The target was the putative protein-export protein SecB from Pelagibacter ubique. Its site combined a strand available for backbone pairing with neighbouring helices and loops, which offered both hydrophobic and charged side chains.

Target sequence: MTENYKIIGNFIKDMSSETPDTPTYIFVRDKISKYKLNIDINSKAVKNGIIEVNTILRFSDQPEILKKAHFEITYTSIVKVDEKVSDKKEMEKIILCDVPNKIYPDLERIFLNLLTDSGYPGIKFEKKIDFTELYKQRAN

The starting design was a 71-residue minibinder: NDDDPYNFALSLTIYFFPFKDKDGRKRIMIIVYERIIRKDPNNDEEEYIFLYIYDYDTDELLESFLLYRRR

Predicted structure:
Amino acid sequence: MTENYKIIGNFIKDMSSETPDTPTYIFVRDKISKYKLNIDINSKAVKNGIIEVNTILRFSDQPEILKKAHFEITYTSIVKVDEKVSDKKEMEKIILCDVPNKIYPDLERIFLNLLTDSGYPGIKFEKKIDFTELYKQRAN
Amino acid sequence: NDDDPYNFALSLTIYFFPFKDKDGRKRIMIIVYERIIRKDPNNDEEEYIFLYIYDYDTDELLESFLLYRRR
Repeated sequence: MTENYKIIGNFIKDMSSETPDTPTYIFVRDKISKYKLNIDINSKAVKNGIIEVNTILRFSDQPEILKKAHFEITYTSIVKVDEKVSDKKEMEKIILCDVPNKIYPDLERIFLNLLTDSGYPGIKFEKKIDFTELYKQRAN
Repeated sequence: NDDDPYNFALSLTIYFFPFKDKDGRKRIMIIVYERIIRKDPNNDEEEYIFLYIYDYDTDELLESFLLYRRR
């Protein structure tokens, strides 16, 4: 649809769920409502006009938490960018805003399914991430 | 490729704080710590802290603030 790029494929590069022991499972199950979300996005050129965009979600408890359960997914998007995109700011918007916005609903669903299948069905993201709003704030 | 113009990184840490305002309305404060990393020799990263306040039940954005910026 949109102008100057197309996501030609997505795949899970890595997916990790680790609960090392029963005390940790019980703690995480009972305390998960206090969480922070980490999102990392990185990109690299693969070949002419083809960019790999990795979106990484990590879920961890807030600062009082001593137990180490680990939940992480790396979701990789293969993006074809129109050759007429030469402006670095336009490229940054595609990679750090447009692509994440497009794939995030699928990534969120996959990640929540991972948590549910790992024994944690009550975990919900409090709010959806709006990468457009973050981009607008940076542009100012 | 270190000179790759497509080499960008973004890191977000997002904190969620539900609260009630002075009128008893349910709100959620969201603090976003953001780092943007570019292969720019002058400054290899930018940092931002944003604060957002939403109505908890309607998801309406009520306020937004830029708390911190470093280049």

Every structure and every verdict on binding here came from computation, and none from measurement. In the starting model, the binder's first strand paired with the target's strand from Leu37 to Ser43, while its second and third strands lay against the stretch from Glu126 to Arg138. Each trial edited the incumbent, the best design so far, and was compared with it.

Trial 1 made A9S in the first strand, where the binder's Ala9 only grazed target Ile41 and Asn42. Predicted binding was essentially unchanged. Serine grazed the same residues and its hydroxyl found no steady partner, which probably explained the indifference. The starting design remained the incumbent.

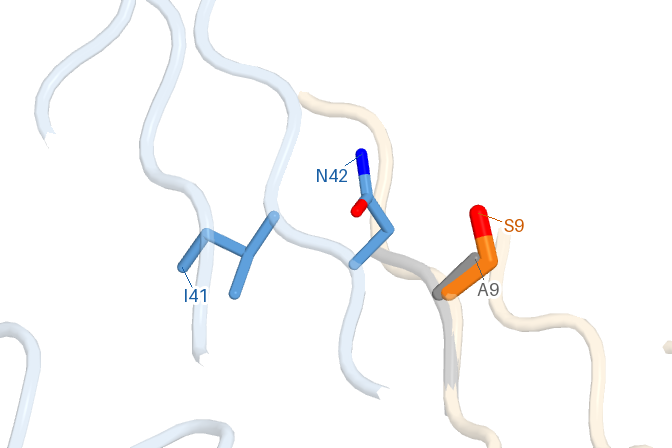
A9S is shown beside target Ile41 and Asn42, with the old side chain gray, the new one orange and the target's residues blue. These views use one predicted model apiece and draw its polar contacts as dashes; the text counts only contacts that most of the models share.

Trial 2 was D4S+F8Y. The binder's Asp4, in a loop, hydrogen-bonded to the backbone of target Ala45, and its Phe8 rested against the target helix bearing Lys88, Met91, Glu92, Ile95 and Leu96. The pair brought neither a predicted gain nor a loss and was dropped. Ser4 made no lasting contact, while Tyr8 kept much of the packing and hydrogen-bonded to the Lys88 backbone, perhaps an even trade.

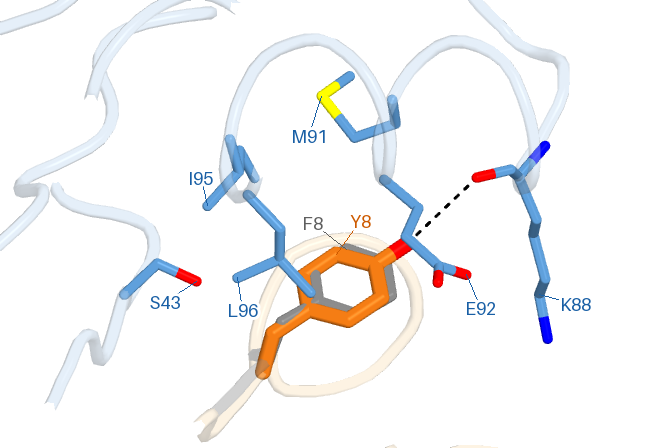
F8Y is shown among target Ser43, Lys88, Met91, Glu92, Ile95 and Leu96.

Trial 3, I14Y+F16R, altered the far end of the first strand, where Ile14 touched target Leu37 and Ile129, and Phe16 touched target Tyr35 and Glu126. The variant was predicted to bind about as well as the incumbent, which stayed. Tyr14 preserved the backbone pairing and lay against Ile39 and Ile129. Arg16 formed a salt bridge with Glu126 and a hydrogen bond to the Tyr35 backbone, possibly offsetting packing lost by the binder's Ile28 and Ile30.

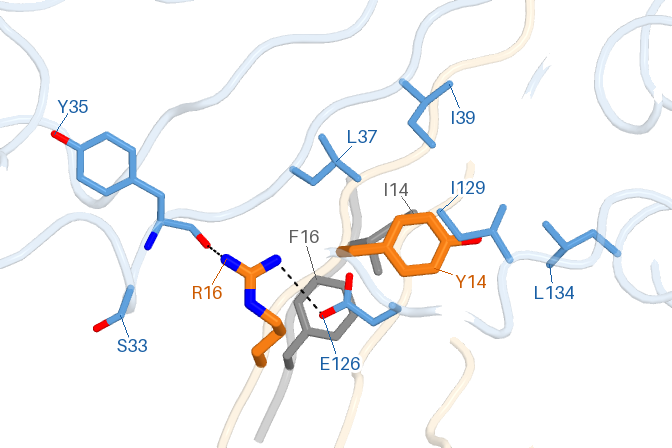
I14Y+F16R is shown with target residues including Tyr35, Leu37, Ile39, Glu126 and Ile129.

In trial 4, L10M+Y52V replaced a first-strand leucine that met target Ile41 and Leu96 and a third-strand tyrosine that met target Leu134. The prediction held level, and neither edit was kept. Met10 reached Leu96 and Phe131, whereas the short Val52 only brushed target Gln137. The edits may have been harmless individually or may have cancelled.

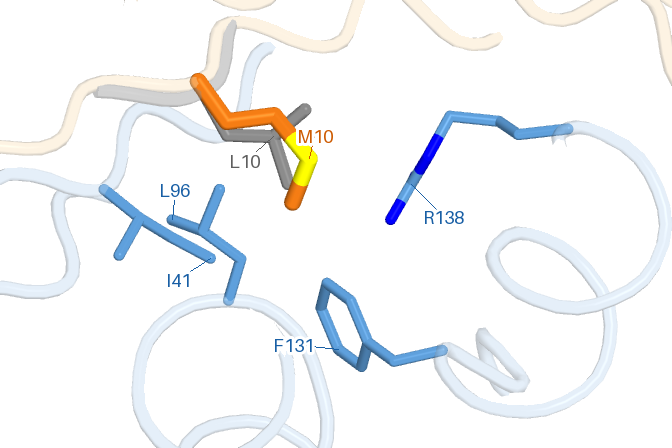
L10M is shown with target Ile41, Leu96, Phe131 and Arg138.

Trial 5 introduced I28W in the second strand, where isoleucine leaned on target Glu126 and Lys127. No clear change in binding was predicted, so Ile28 stayed. Tryptophan touched the same residues, suggesting that this charged loop had little more to offer a large ring.

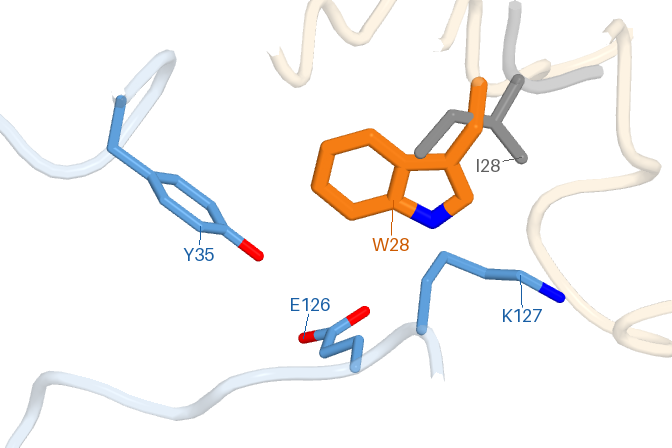
I28W is shown near target Tyr35, Glu126 and Lys127.

Trial 6, L10Q, put a polar side chain in place of the leucine against target Ile41 and Leu96. Predicted affinity stayed about the same, and leucine was retained. Gln10 still touched Leu96 and, like methionine earlier, preserved the backbone pairing with Ile41. The main chain may therefore have mattered more here than the side chain.

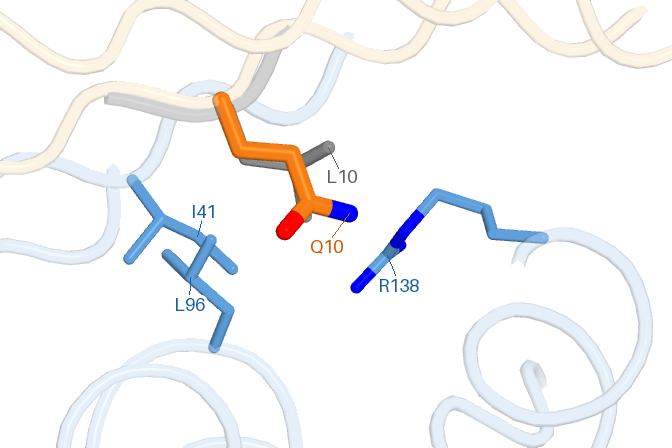
L10Q is shown with target Ile41, Leu96 and Arg138.

Trial 7 was Y6V+F50N. The binder's Tyr6 made a backbone hydrogen bond to target Ser43 and contacted Ala45, Ile51 and Met91, while its Phe50 lay on target Gln137. The result was a predicted tie, leaving the incumbent in place. Val6 touched Ala45, Ile51 and Ile95, and Asn50 still met Gln137, so smaller side chains apparently sufficed.

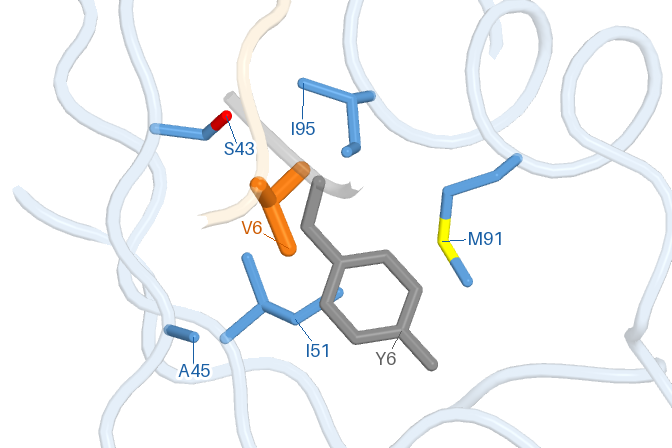
Y6V is shown with target Ser43, Ala45, Ile51, Met91 and Ile95.

Trial 8 made L66T in the fourth strand, where leucine had no stable contact with the target. This design was predicted to bind more tightly and became the incumbent. Thr66 hydrogen-bonded to target Gln137. Threonine suits a strand, and its hydroxyl can pair with a glutamine amide as leucine cannot, a plausible reason for the gain. New packing elsewhere may have contributed, as the binder's Ile14 reached target Ile39 and its Phe16 reached Leu37 and Ile129.

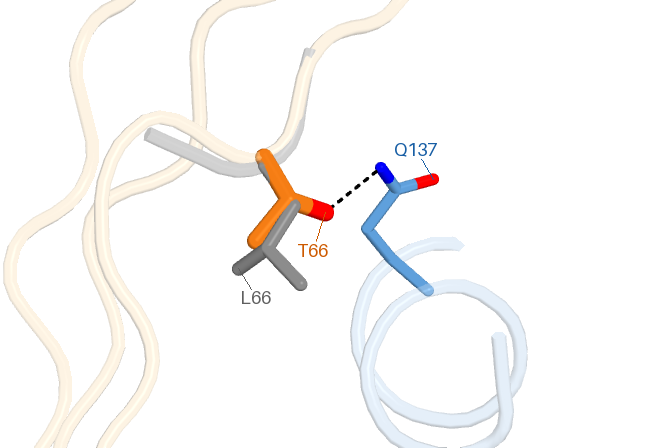
L66T is shown beside target Gln137.

Trial 9, Y6E, replaced the loop tyrosine that now touched target Ile51 and Met91 and bonded through its backbone to Ser43. Predicted binding hardly moved, and the edit was set aside. Glu6 lay against target Lys44 instead, and the binder's Phe8 lost its bonds to Ser43. New contacts from binder Asp2, Asp3 and Pro5 suggested that the loop could rearrange and compensate.

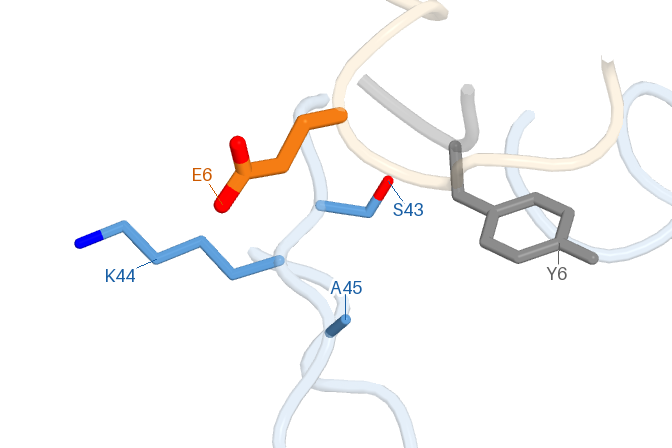
Y6E is shown near target Ser43, Lys44 and Ala45, with the old binder laid onto the new pose.

Trial 10, Y52F, removed the hydroxyl from a ring resting on target Glu133, Leu134 and Gln137. The two designs were predicted to bind similarly, so tyrosine stayed. Phe52 kept the same neighbours, implying that the hydroxyl added little.

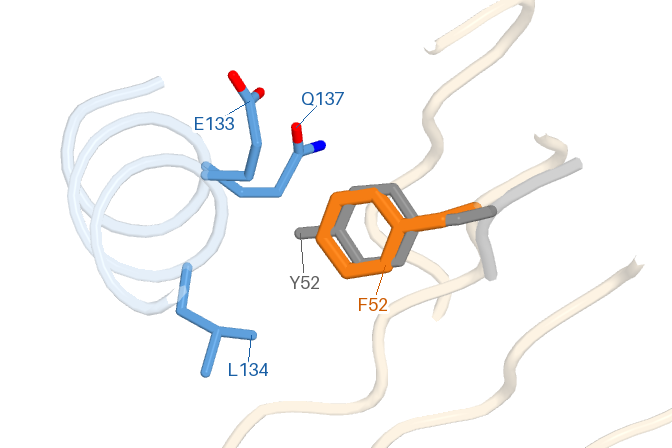
Y52F is shown against target Glu133, Leu134 and Gln137.

Trial 11 was N7D+E34M. The binder's loop residue Asn7 skimmed target Ser43, and its second-strand Glu34 formed a salt bridge with target Arg138. A slight predicted gain followed, and both edits were carried forward. Asp7 had no steady contact, and the binder's Phe8 lost its backbone bonds to Ser43. Met34 gave up the salt bridge but lay against both Leu134 and Arg138. A flexible nonpolar chain may have suited that helix face better, although neither edit was tested alone.

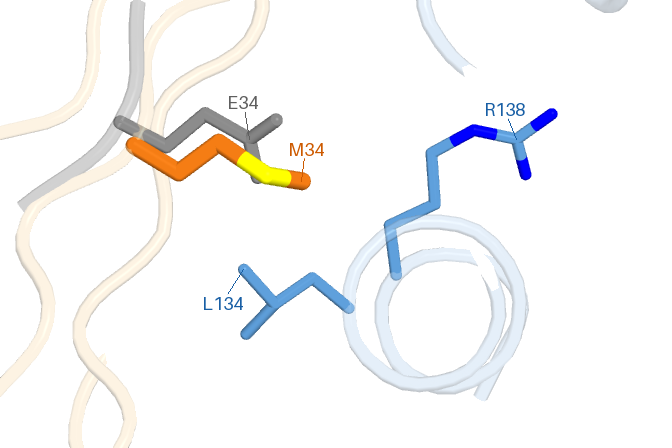
E34M is shown with target Leu134 and Arg138.

Trial 12, I30W, enlarged a second-strand residue in contact with target Lys127. The variant was predicted to bind more weakly and was discarded. Trp30 still touched only Lys127, while the binder's Leu12, Tyr15 and Phe16 lost contact with target Phe131, Lys36 and Leu37, respectively. The bulky ring probably disturbed the seating of the first strand.

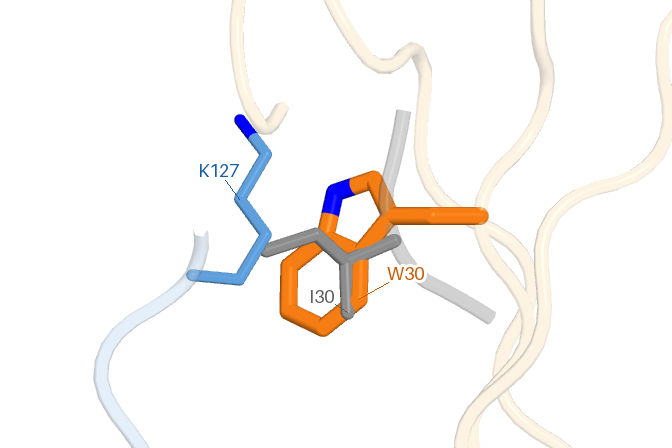
I30W is shown beside target Lys127.

Trial 13 was F16R+D59G. The binder's Phe16 lay against target Leu37 and Glu126, and its loop residue Asp59 held target Lys127 through a salt bridge and a backbone hydrogen bond. The predicted loss was large, and the incumbent stood. The binder shifted on the target, with Arg16 touching Tyr35 and bonding to the Ser33 backbone, and Gly59 only grazing Lys128. Because F16R had been tolerated in trial 3, losing the hold on Lys127 seemed the likelier cause. That trial had a different partner edit and background, however, so the blame remained uncertain.

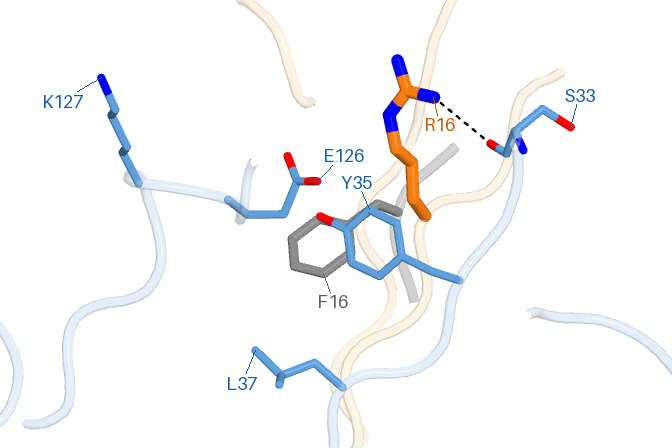
F16R is shown with target Ser33, Tyr35, Leu37, Glu126 and Lys127.

Trial 14 made S64K in the fourth strand, where serine scarcely reached target Gln137. The design was predicted to bind slightly more tightly and took over as the incumbent. Lys64 formed a salt bridge with target Glu133, while the binder's Tyr52 exchanged a hydrogen bond to Gln137 for packing against Glu133. Lysine's length and positive charge probably let it use a partner beyond serine's reach.

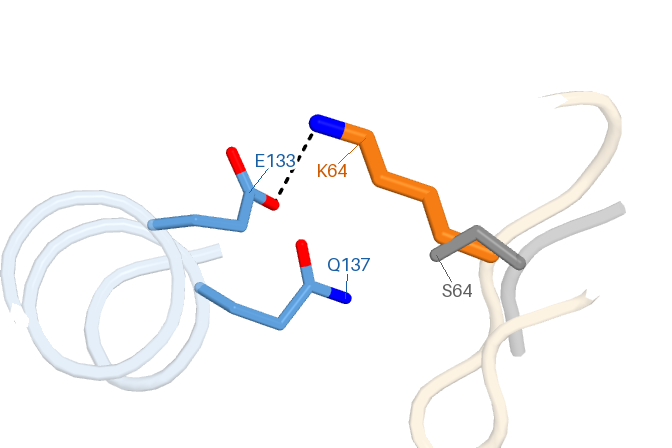
S64K is shown with target Glu133 and Gln137.

Trial 15, R71Q, changed the binder's terminal arginine, which hydrogen-bonded to the backbone of target Arg138. Predicted affinity was much as before, and arginine was kept. Gln71 made only glancing contact with Arg138, so the original bond, at a presumably mobile chain end, appeared to be worth little.

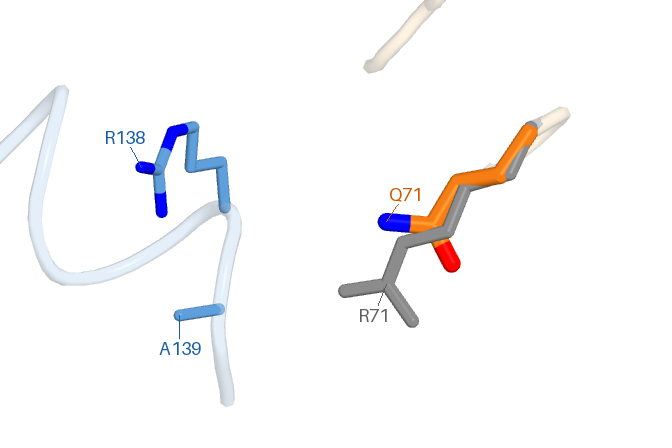
R71Q is shown near target Arg138 and Ala139.

Trial 16 introduced V32W in the second strand, where valine touched target Leu134. The edit made no appreciable difference to predicted binding and was not adopted. Trp32 reached Ile129 as well as Leu134, but the binder's Leu12 lost its packing with target Ile39 and Phe131, and its Tyr52 left Leu134. The added bulk seemed to displace about as much as it supplied.

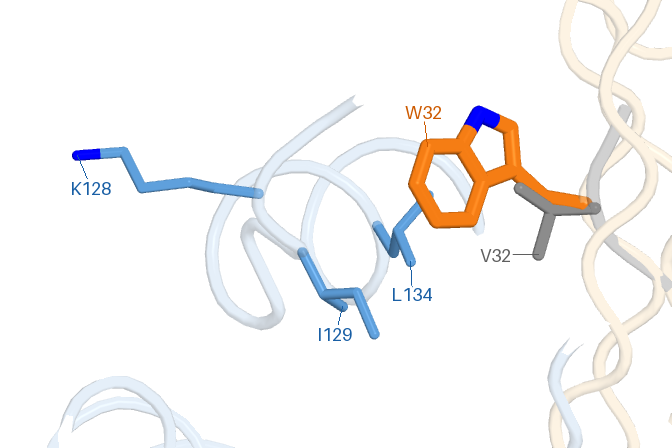
V32W is shown with target Lys128, Ile129 and Leu134.

Trial 17, R69E, reversed the charge of a fourth-strand residue that hydrogen-bonded to the backbone of target Asn140. Binding was predicted to be about equal, and the incumbent remained. Glu69 had no persistent partner, which suggested that this peripheral bond was dispensable.

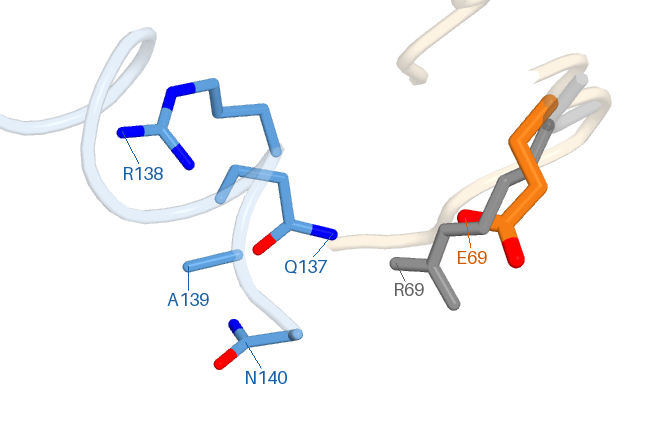
R69E is shown near target Gln137, Arg138, Ala139 and Asn140.

The best design overall was the incumbent from trial 14, carrying N7D+E34M+S64K+L66T. It was predicted to bind far more tightly than the start, and its interface was modelled with confidence.

Final sequence: NDDDPYDFALSLTIYFFPFKDKDGRKRIMIIVYMRIIRKDPNNDEEEYIFLYIYDYDTDELLEKFTLYRRR

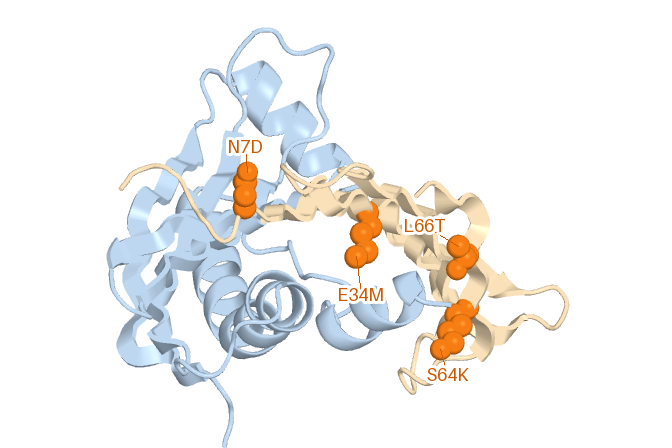
The whole final complex is shown with the target pale blue, the binder pale orange and the side chains that differ from the start as orange spheres.

Taken together, the predictions favored a binder built on strand pairing, with the backbones of its Leu10, Leu12 and Ile14 bonded to target Ile41, Ile39 and Leu37. Hydrophobic side chains accompanied that pairing, including an aromatic ring at binder position 8 against the helix around target Ile95, although positions 6 and 10 also tolerated polar replacements. The predicted gains came with new contacts to the target helix from Glu133 to Arg138. There the models favored a small hydrogen-bonding residue at binder position 66 for Gln137, a long positive one at 64 for Glu133 and, less certainly, a flexible nonpolar one at 34 for Leu134.

Near target Lys127, the predictions favored keeping a moderately sized aliphatic residue at binder position 30 and probably an acidic one at 59. The changes to avoid were tryptophan at 30 and the pairing of arginine at 16 with glycine at 59, while extra bulk at 28 or 32 brought no predicted benefit.